# Mutating a nanobody against a DUF1565 domain-containing protein

The target, a bacterial DUF1565 domain-containing protein: MRVKQRVDIDVNYDCADSTGTYNLYWQTLDIDFNIEKEVHYVEPSGSCGGNTPCYLTIQEAIDAAGSRATIKIAEGRYYEDLTLSSPKVLTLQGGWDTAFTTRTSNTTVDSLSISSGTVTAEYLICQ

The starting nanobody, numbered sequentially along its chain: EVQLVESGGGVVQPGGSLRLSCVASRIDLSLYAFAWYRQTPGNQRDWLATIYKKGGARYADSVKGRFTVSRDNAKNTVYLQMNSLRPEDTALYYCRDTRHNYWGQGTLVTVSS

Predicted starting complex, target first:
């Protein structure tokens, strides 16, 4: 069994001055057959290219996510102040096309506030 | 059960305007985003617009600049203001909340000269 290494994003993270993807460190765990992958999809039309579960908003995906999840978010502007206040370990993968096949762009939100838990953010811009 | 009822459709000439209403029951409108869709016979439903709970909106390219989505939380109602209507806007129009896959009967918009 290998120890999972987690890199926490600042709990008081304010992304007003952030425009990019942060590099976060993790190690592969040999016990991954005991860890179920949990993926949630966010796309404004609600189709998510047929992928499920699909949400219109990022916050709904955050709220619905279990203790460990990846949230794949289609590119574009989401008018949301995102909050995480429970001890979840989430990866927010922005910049996906609407079919979730390629990632060549960014996802833009209003703000991201983390008072508990951990977020790894990719291709996410706060404005 | 959550219920969404669309209304306000009708027959208009090209260039005209209509305002559609979506009245929600058994759901607090202020807590969720809502979306408008339309469907023509033999085709899948097309997404048009999403209004977020804080009031921002996102539009499909085909309607940007002509359609405006808004909400009135006191009346538990979402609106779609449609301007500069074209014959290709003829369709059955639906609203949807962010958590439910209910498609009501919709409200018919016909744009013809």
């Amino acid at each position: 069994m290998r120890v999972k290494q987690r890199v926490d994003i600042d709990v008081n993270y304010d992304c007003a001055d952030s425009t990019g993807t942060y590099n976060l460190y993790w190690q592969t765990l040999d016990i991954d057959f005991n860890i179920e992958k949990e993926v949630h999809y966010v796309e404004p039309s609600g189709s998510c290219g047929g992928n499920t579960p699909c949400y219109l908003t990022i916050q709904e995906a955050i709220d619905a996510a279990g203790s460990r999840a990846t949230i794949k978010i289609a590119e574009g502007r989401y008018y949301e102040d995102l909050t995480l206040s429970s001890p979840k370990v989430l990866t927010l993968q922005g910049g996906w096309d609407t079919a979730f096949t390629t990632r060549t762009s960014n996802t833009t939100v209003d703000s991201l506030s983390i008072s508990s838990g951990t977020v790894t953010a990719e291709y996410l811009i706060c404005q | 059960e959550v219920q969404l009822v669309e209304s306000g459709g009708g027959v208009v000439q090209p260039g005209g305007s209509l305002r559609l209403s979506c009245v929600a029951s058994r759901i607090d409108l202020s807590l969720y985003a809502f979306a408008w869709y339309r469907q023509t016979p033999g085709n899948q439903r097309d997404w048009l617009a999403t209004i977020y709970k804080k009031g921002g909106a996102r539009y499909a390219d085909s309607v940007k600049g002509r359609f405006t989505v808004s909400r009135d939380n006191a009346k538990n109602t979402v609106y779609l203001q449609m301007n500069s209507l074209r014959p290709e806007d003829t369709a059955l129009y639906y609203c949807r909340d962010t958590r439910h896959n209910y498609w009501g009967q919709g409200t018919l918009v016909t744009v013809s000269s």

All structures and binding effects below are presumably reasonable estimates from computation, and none was measured.

## Y32L/T98F

In the starting nanobody, the first template, CDR1 residue Tyr32 had no steady target contact. Thr98, in CDR3, rested against target Leu56 and hydrogen-bonded to target Glu60. The modeled complex suggested that Y32L/T98F loosened binding, and the template was kept. The mutant could not be placed reliably. Phenylalanine is bulky and cannot donate a hydrogen bond, which may have mattered, but Leu32 could have contributed too.

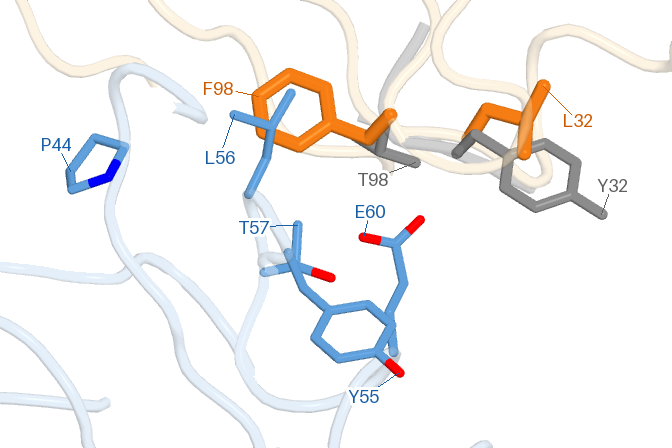
T98F and Y32L laid onto the template's pose near target Leu56 and Glu60, with old side chains gray, new ones orange and target residues blue. In every panel, a dashed line is a polar contact in that particular model; the description keeps to bonds found in a majority of the models.

## R58Y/D97W

The binder's Arg58, in CDR2, lay against target Pro44 and Gly76 and hydrogen-bonded to the backbone of target Glu75. Its Asp97, in CDR3, had no steady contact. Versus the template, R58Y/D97W was predicted to bind far worse and was dropped. No dependable pose emerged. Either new aromatic side chain might have been hard to accommodate.

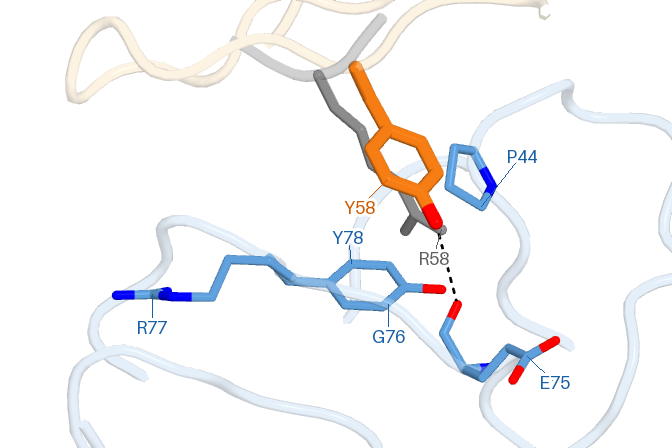
R58Y beside target Pro44, Glu75 and Gly76.

## A57G/R99Y

The binder's Ala57, in CDR2, grazed target Tyr79, and its Arg99, in CDR3, grazed target Glu60. Relative to the template, A57G/R99Y probably bound about the same, according to the prediction, and was not adopted. Gly57 remained marginal, while Tyr99 lay against Glu60 and made a backbone hydrogen bond to it. The arginine's positive charge apparently counted for little, despite the nearby acid.

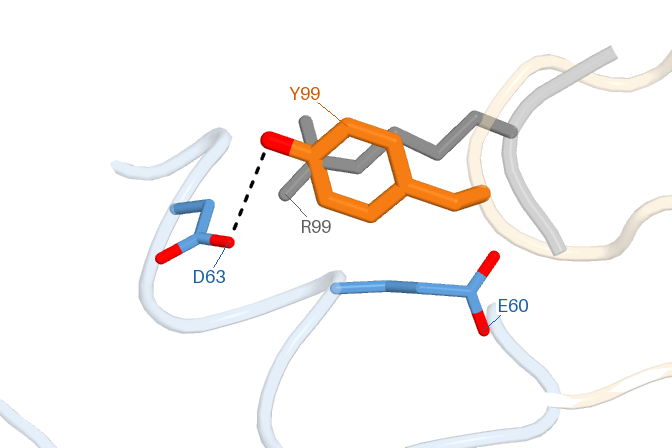
R99Y near target Glu60 and Asp63, with the old binder laid onto the new pose.

## T98M

This mutation replaced only the binder's Thr98, the partner of target Leu56 and Glu60. Predicted binding deteriorated sharply, so the template stayed. The model found no trustworthy placement for the mutant. Methionine is longer than threonine and has no hydroxyl, so the site probably needed a small side chain, a hydrogen-bond donor, or both.

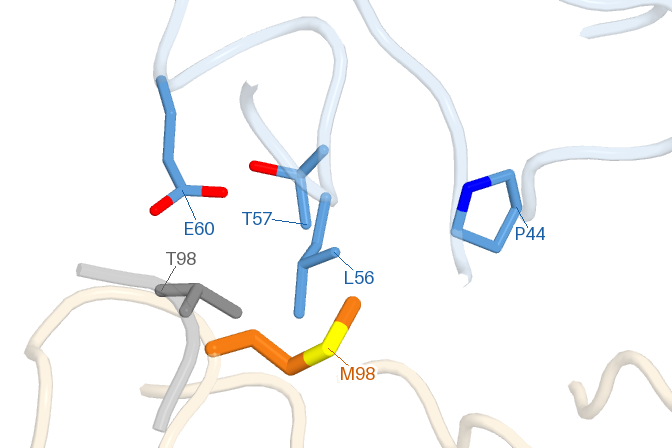
T98M beside target Leu56, Thr57 and Glu60.

## R58V/R99D

Here the binder gave up Arg58, which reached target Pro44, Glu75 and Gly76, and Arg99, at the edge of target Glu60. The sequence containing R58V/R99D was predicted to bind more tightly and became the template.

Val58 sat against target Pro44 and Tyr79, rings that suit a compact hydrophobic side chain. Asp99 made a backbone hydrogen bond to Glu60 but brought two negative charges close together. Valine therefore seemed the likelier source of the gain, although this mutant could not separate the two mutations.

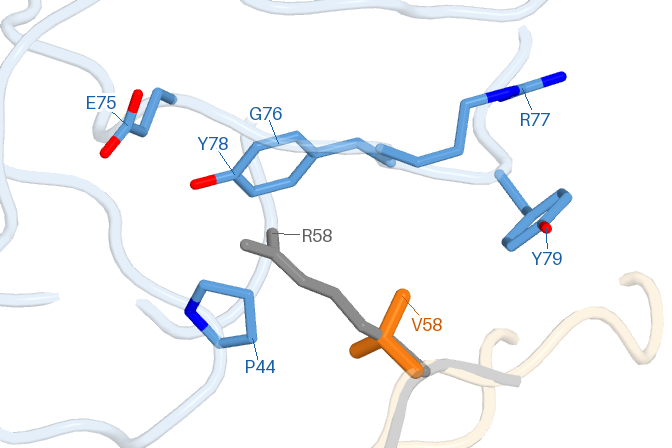
R58V among target Pro44, Glu75, Gly76 and Tyr79.

## A35S/T50S

The binder's Ala35, in CDR1, brushed target Leu56, while its Thr50, in CDR2, hydrogen-bonded to the backbone of target Pro44. The predicted effect of A35S/T50S was to weaken binding greatly, and it was discarded. Ser35 still brushed Leu56, but Ser50 lost the hydrogen bond and hardly reached Pro44. Threonine's methyl group may have held its hydroxyl in position, though burying a polar Ser35 could also have been costly.

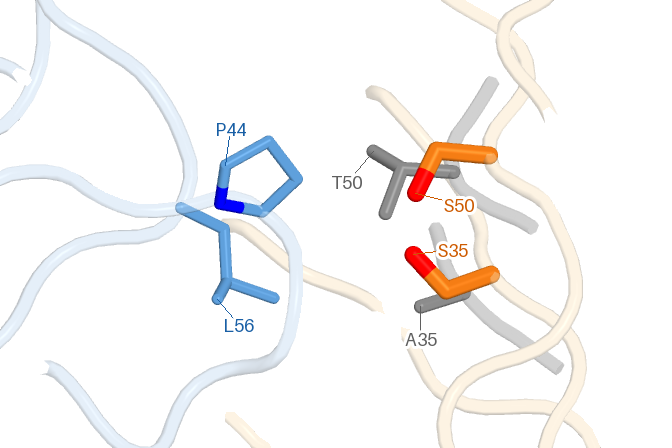
T50S and A35S with target Pro44 and Leu56.

## Y52F/V58T

In the binder's CDR2, Tyr52 lay across target Thr57, Tyr78, Tyr79 and Glu80, and Val58 met target Pro44 and Tyr79. The modeled complex suggested that Y52F/V58T loosened binding considerably, so the template was retained.

Phe52 kept the same neighbors, whereas Thr58 touched target Arg77 and Tyr79 and lost Pro44. Threonine resembles valine in shape, but its hydroxyl may have suited this hydrophobic spot poorly. The loss of the tyrosine hydroxyl was another possible cause.

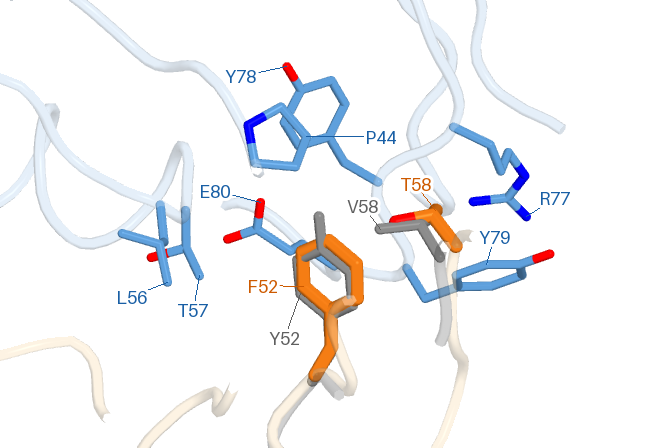
Y52F and V58T with target Pro44, Thr57 and Arg77 through Glu80.

## A33L/V58W

The binder's Ala33, in CDR1, made only glancing contact with target Thr57, and its Val58 sat against target Pro44 and Tyr79. Versus the template, A33L/V58W was expected to bind far worse and was set aside. Its pose was uncertain. Both mutations added bulk at the interface, so crowding at either site was plausible.

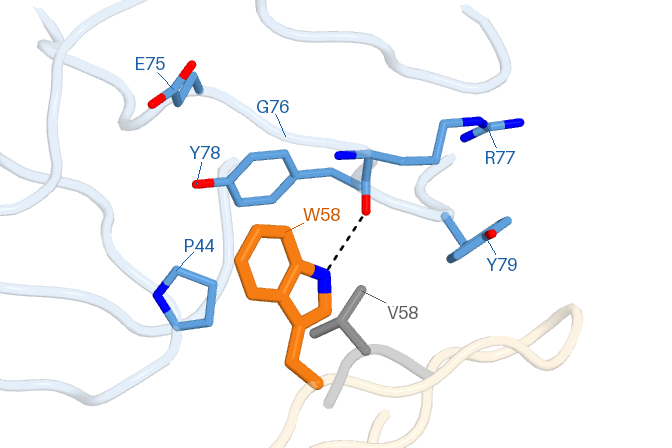
V58W near target Pro44, Arg77 and Tyr79.

## Y52F/K54R

The binder's Tyr52 covered target Thr57 and Tyr78 through Glu80, while its CDR2 neighbor Lys54 formed salt bridges with target Asp81 and Asp110. Relative to the template, Y52F/K54R probably bound far worse, as modeled, and was not carried forward.

No reliable pose was obtained. Arginine keeps the positive charge, but its broad, flat tip may have fitted the two aspartates less well. Phe52 had now appeared in two much weaker predicted binders, however, so it remained equally suspect.

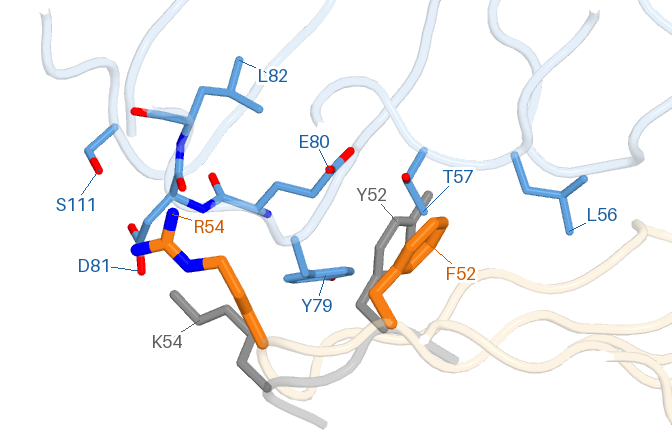
Y52F and K54R laid onto the template's pose near target Tyr79, Glu80, Asp81 and Leu82.

## D99Y

The binder's Asp99 made a backbone hydrogen bond to target Glu60 while holding a like charge near it. With D99Y, predicted binding persisted essentially unchanged, and Asp99 was kept. Tyr99 leaned on Glu60, with neither the hydrogen bond nor the repulsion. The position appeared tolerant, which supported the inference that Val58 had supplied the earlier gain.

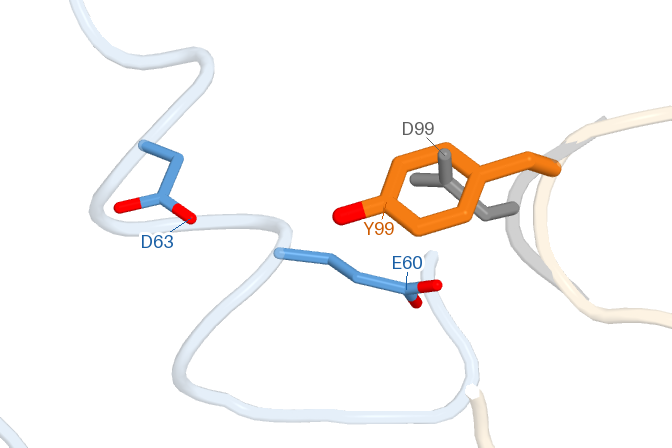
D99Y near target Glu60 and Asp63.

## D97A/N101S

Neither Asp97 nor Asn101, both in the binder's CDR3, had a steady contact with the target. The sequence containing D97A/N101S was computed to bind more tightly and became the template. Ala97 and Ser101 made no steady contacts either, so the contacts did not explain the gain. A change in loop shape was possible, as was a benefit from removing negative charge near an acidic target.

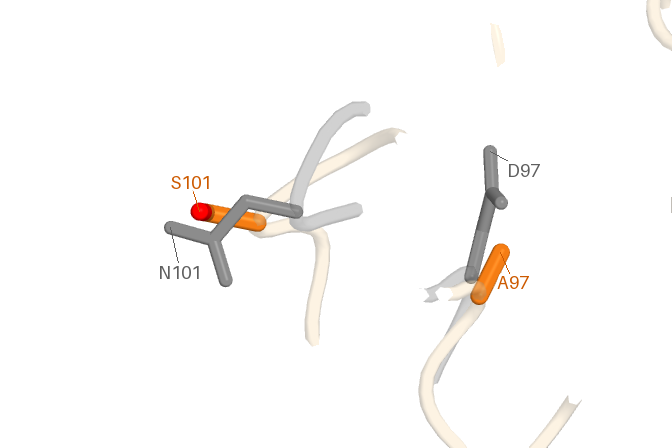
D97A and N101S, with no target residue close enough to be drawn.

## T98S

In this template, the binder's Thr98 touched target Leu56 but no longer hydrogen-bonded to target Glu60. The predicted effect of T98S was to strengthen binding, and the mutant became the template.

Ser98 kept the Leu56 contact and regained the bond to Glu60. Removing the methyl group probably let the hydroxyl approach the carboxylate more easily. A preference for a small, polar side chain also fitted the predicted losses in the Phe98 and Met98 mutants.

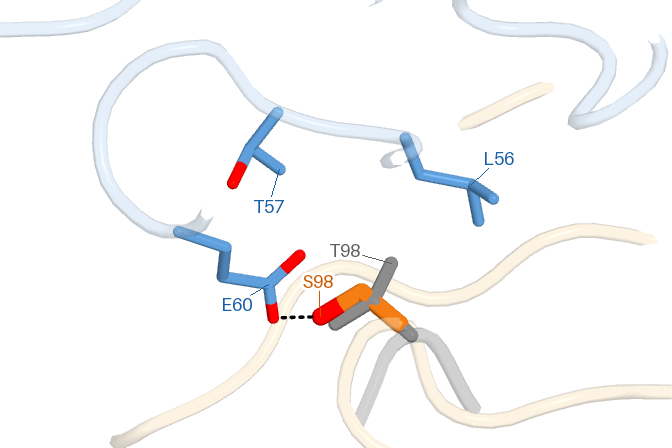
T98S beside target Leu56, Thr57 and Glu60.

## Y52Q/V58M

The binder's Tyr52 and Val58 flanked target Tyr79, with Tyr52 also reaching target Thr57, Tyr78 and Glu80, and Val58 reaching target Pro44. The modeled complex suggested that Y52Q/V58M loosened binding greatly, and the template stood. The mutant had no well-defined placement. Two flexible side chains had replaced a flat ring and a compact branch, and either may have fitted this surface poorly.

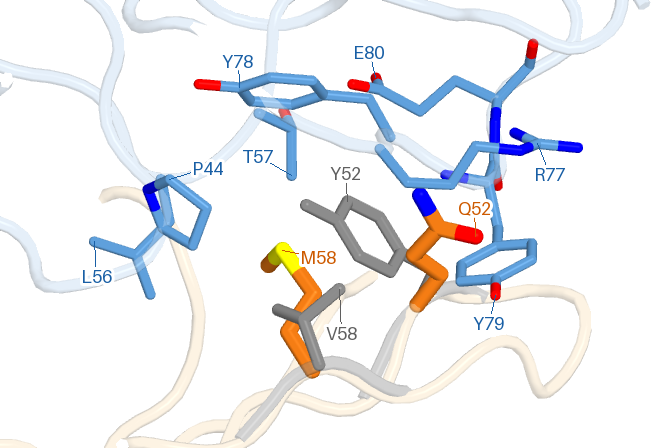
Y52Q and V58M laid onto the template's pose near target Pro44, Thr57, Tyr78 and Tyr79.

## Y52D/D99W

The binder's Tyr52 lay on target Thr57 and Tyr78 through Glu80, and its Asp99 sat near the like charge of target Glu60. Versus the template, Y52D/D99W was predicted to bind far worse and was dropped. No credible pose was found. Because position 99 had already accepted an aromatic residue, Asp52 was the stronger suspect.

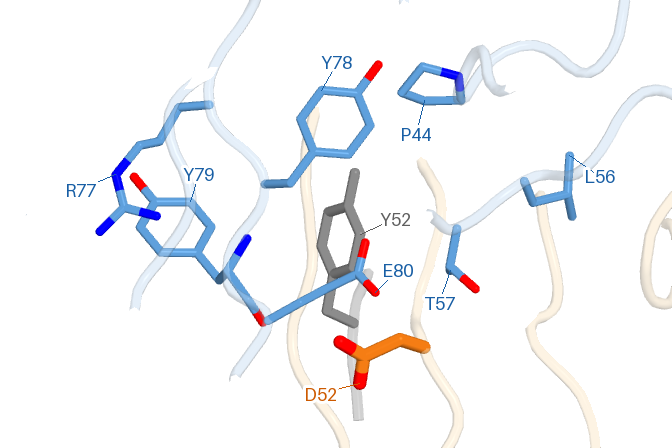
Y52D with target Thr57, Tyr78, Tyr79 and Glu80.

## V58R/S98T

These mutations restored two starting residues in the binder. Val58 had touched target Pro44 and Tyr79, while Ser98 had touched target Leu56 and hydrogen-bonded to target Glu60. Relative to the template, V58R/S98T probably bound far worse, by the model's estimate, and was not kept.

Arg58 met target Pro44, Gly76 and Tyr78 and hydrogen-bonded to the backbones of target Glu75 and Arg77, but lost Tyr79. Thr98 touched Leu56 and Glu60 without the hydrogen bond. Both losses may have contributed, and the arginine's extra contacts evidently did not compensate.

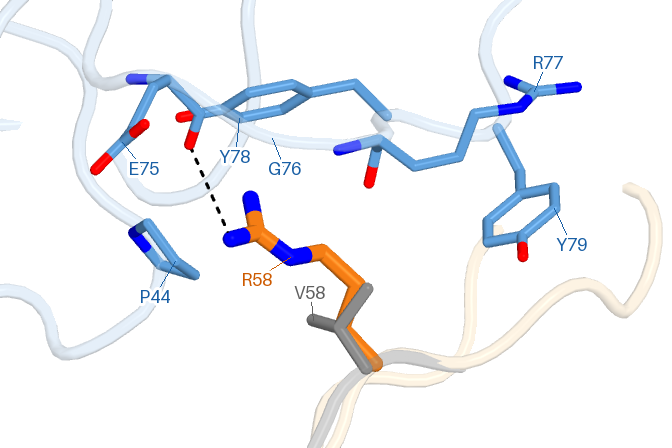
V58R among target Pro44 and Glu75 through Tyr79.

## Y52D

This time the binder's Tyr52, spanning target Thr57 and Tyr78 through Glu80, was replaced alone. Predicted binding deteriorated severely, and the template was unchanged. Again the mutant could not be positioned with confidence. Aspartate removed the broad ring and probably put a negative charge near Glu80. That was enough to account for the Y52D/D99W result, leaving the effect of Trp99 unknown.

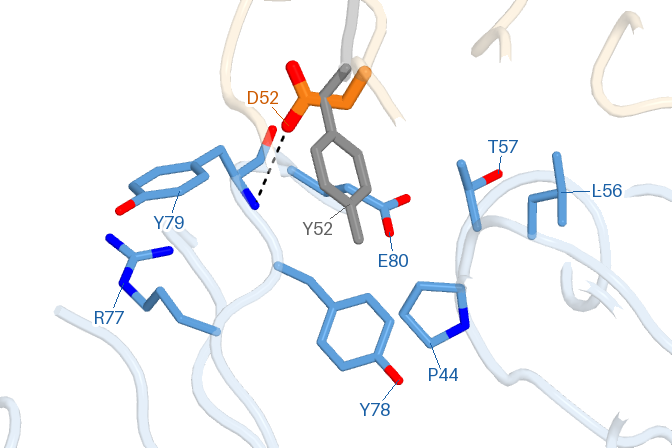
Y52D near target Thr57 and Tyr78 through Glu80.

## Y52W

The binder's Tyr52, with the same partners in target Thr57 and Tyr78 through Glu80, was exchanged for tryptophan. The sequence containing Y52W was expected to bind with about the same tightness, so tyrosine stayed.

Trp52 kept Tyr78, Tyr79 and Glu80, traded Thr57 for target Pro44, and hydrogen-bonded to Glu80. Elsewhere in the binder, Thr50 settled against Pro44 and Val58 lost Tyr79. The gains and losses may have canceled. An aromatic ring with a polar group seemed to suit this position.

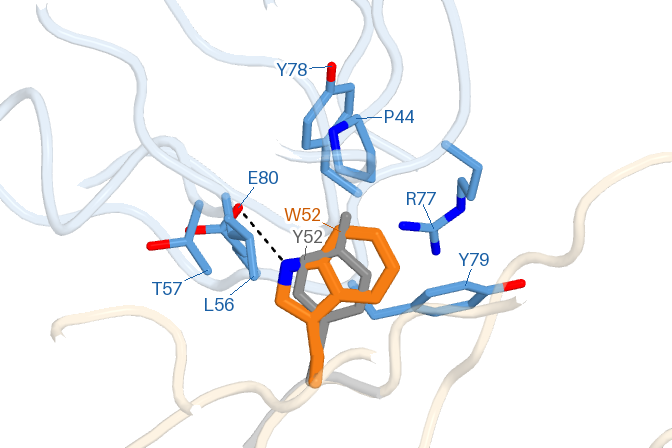
Y52W with target Pro44, Thr57, Tyr78, Tyr79 and Glu80.

## R96T

The binder's Arg96, in CDR3, only skimmed target Gly46 and Leu56. The predicted effect of R96T was to weaken binding, and the template was retained. Thr96 had no steady contact, while the binder's His100 now touched Leu56. Such light contacts hardly explained the loss, but arginine may have helped to shape the loop or to complement the target's negative charge.

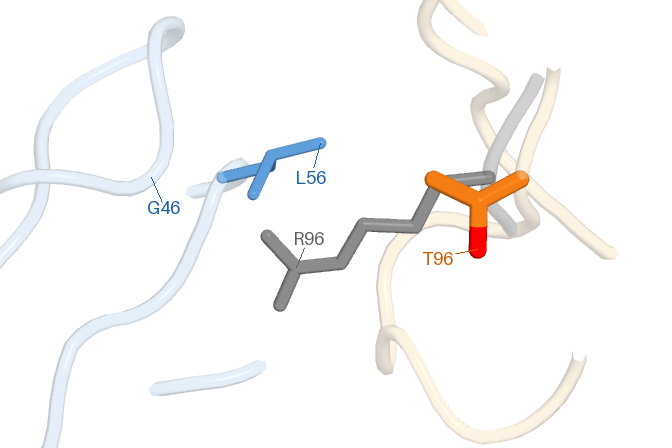
R96T near target Gly46 and Leu56.

## The final design and what the target wants

The best design carried R58V/D97A/T98S/R99D/N101S. It was predicted to bind far better than the starting nanobody, with a confidently modeled interface.

Final sequence: EVQLVESGGGVVQPGGSLRLSCVASRIDLSLYAFAWYRQTPGNQRDWLATIYKKGGAVYADSVKGRFTVSRDNAKNTVYLQMNSLRPEDTALYYCRASDHSYWGQGTLVTVSS

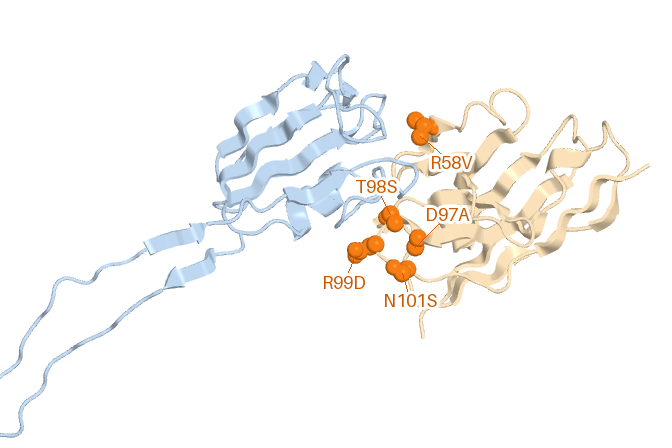
The whole final complex, with the target pale blue, the binder pale orange and side chains that differ from the start as orange spheres.

The predictions favored a binder that held target Pro44 and Ser45 through backbone hydrogen bonds from Tyr37, Trp47 and Thr50. The first two, both framework residues, were never mutated. In CDR2, they favored tyrosine or tryptophan at position 52 against target Tyr78 through Glu80, Lys54 paired with target Asp81 and Asp110, and a compact, hydrophobic Val58 against target Pro44 and Tyr79. The evidence for Thr50, Lys54 and Val58 came only from double mutants.

In CDR3, the predictions favored a small hydroxyl-bearing residue at binder position 98, preferably serine, to touch target Leu56 and hydrogen-bond to target Glu60. They also favored keeping Arg96 and adopting Ala97 with Ser101, for reasons the contacts left unclear. Position 99 accepted aspartate or tyrosine about equally.

The clearest things to avoid, by these predictions, were an acid at binder position 52, a large hydrophobic side chain at 98, and the loss of Arg96. Bulky, long or polar replacements for Val58 also looked unfavorable, though each came with a second mutation.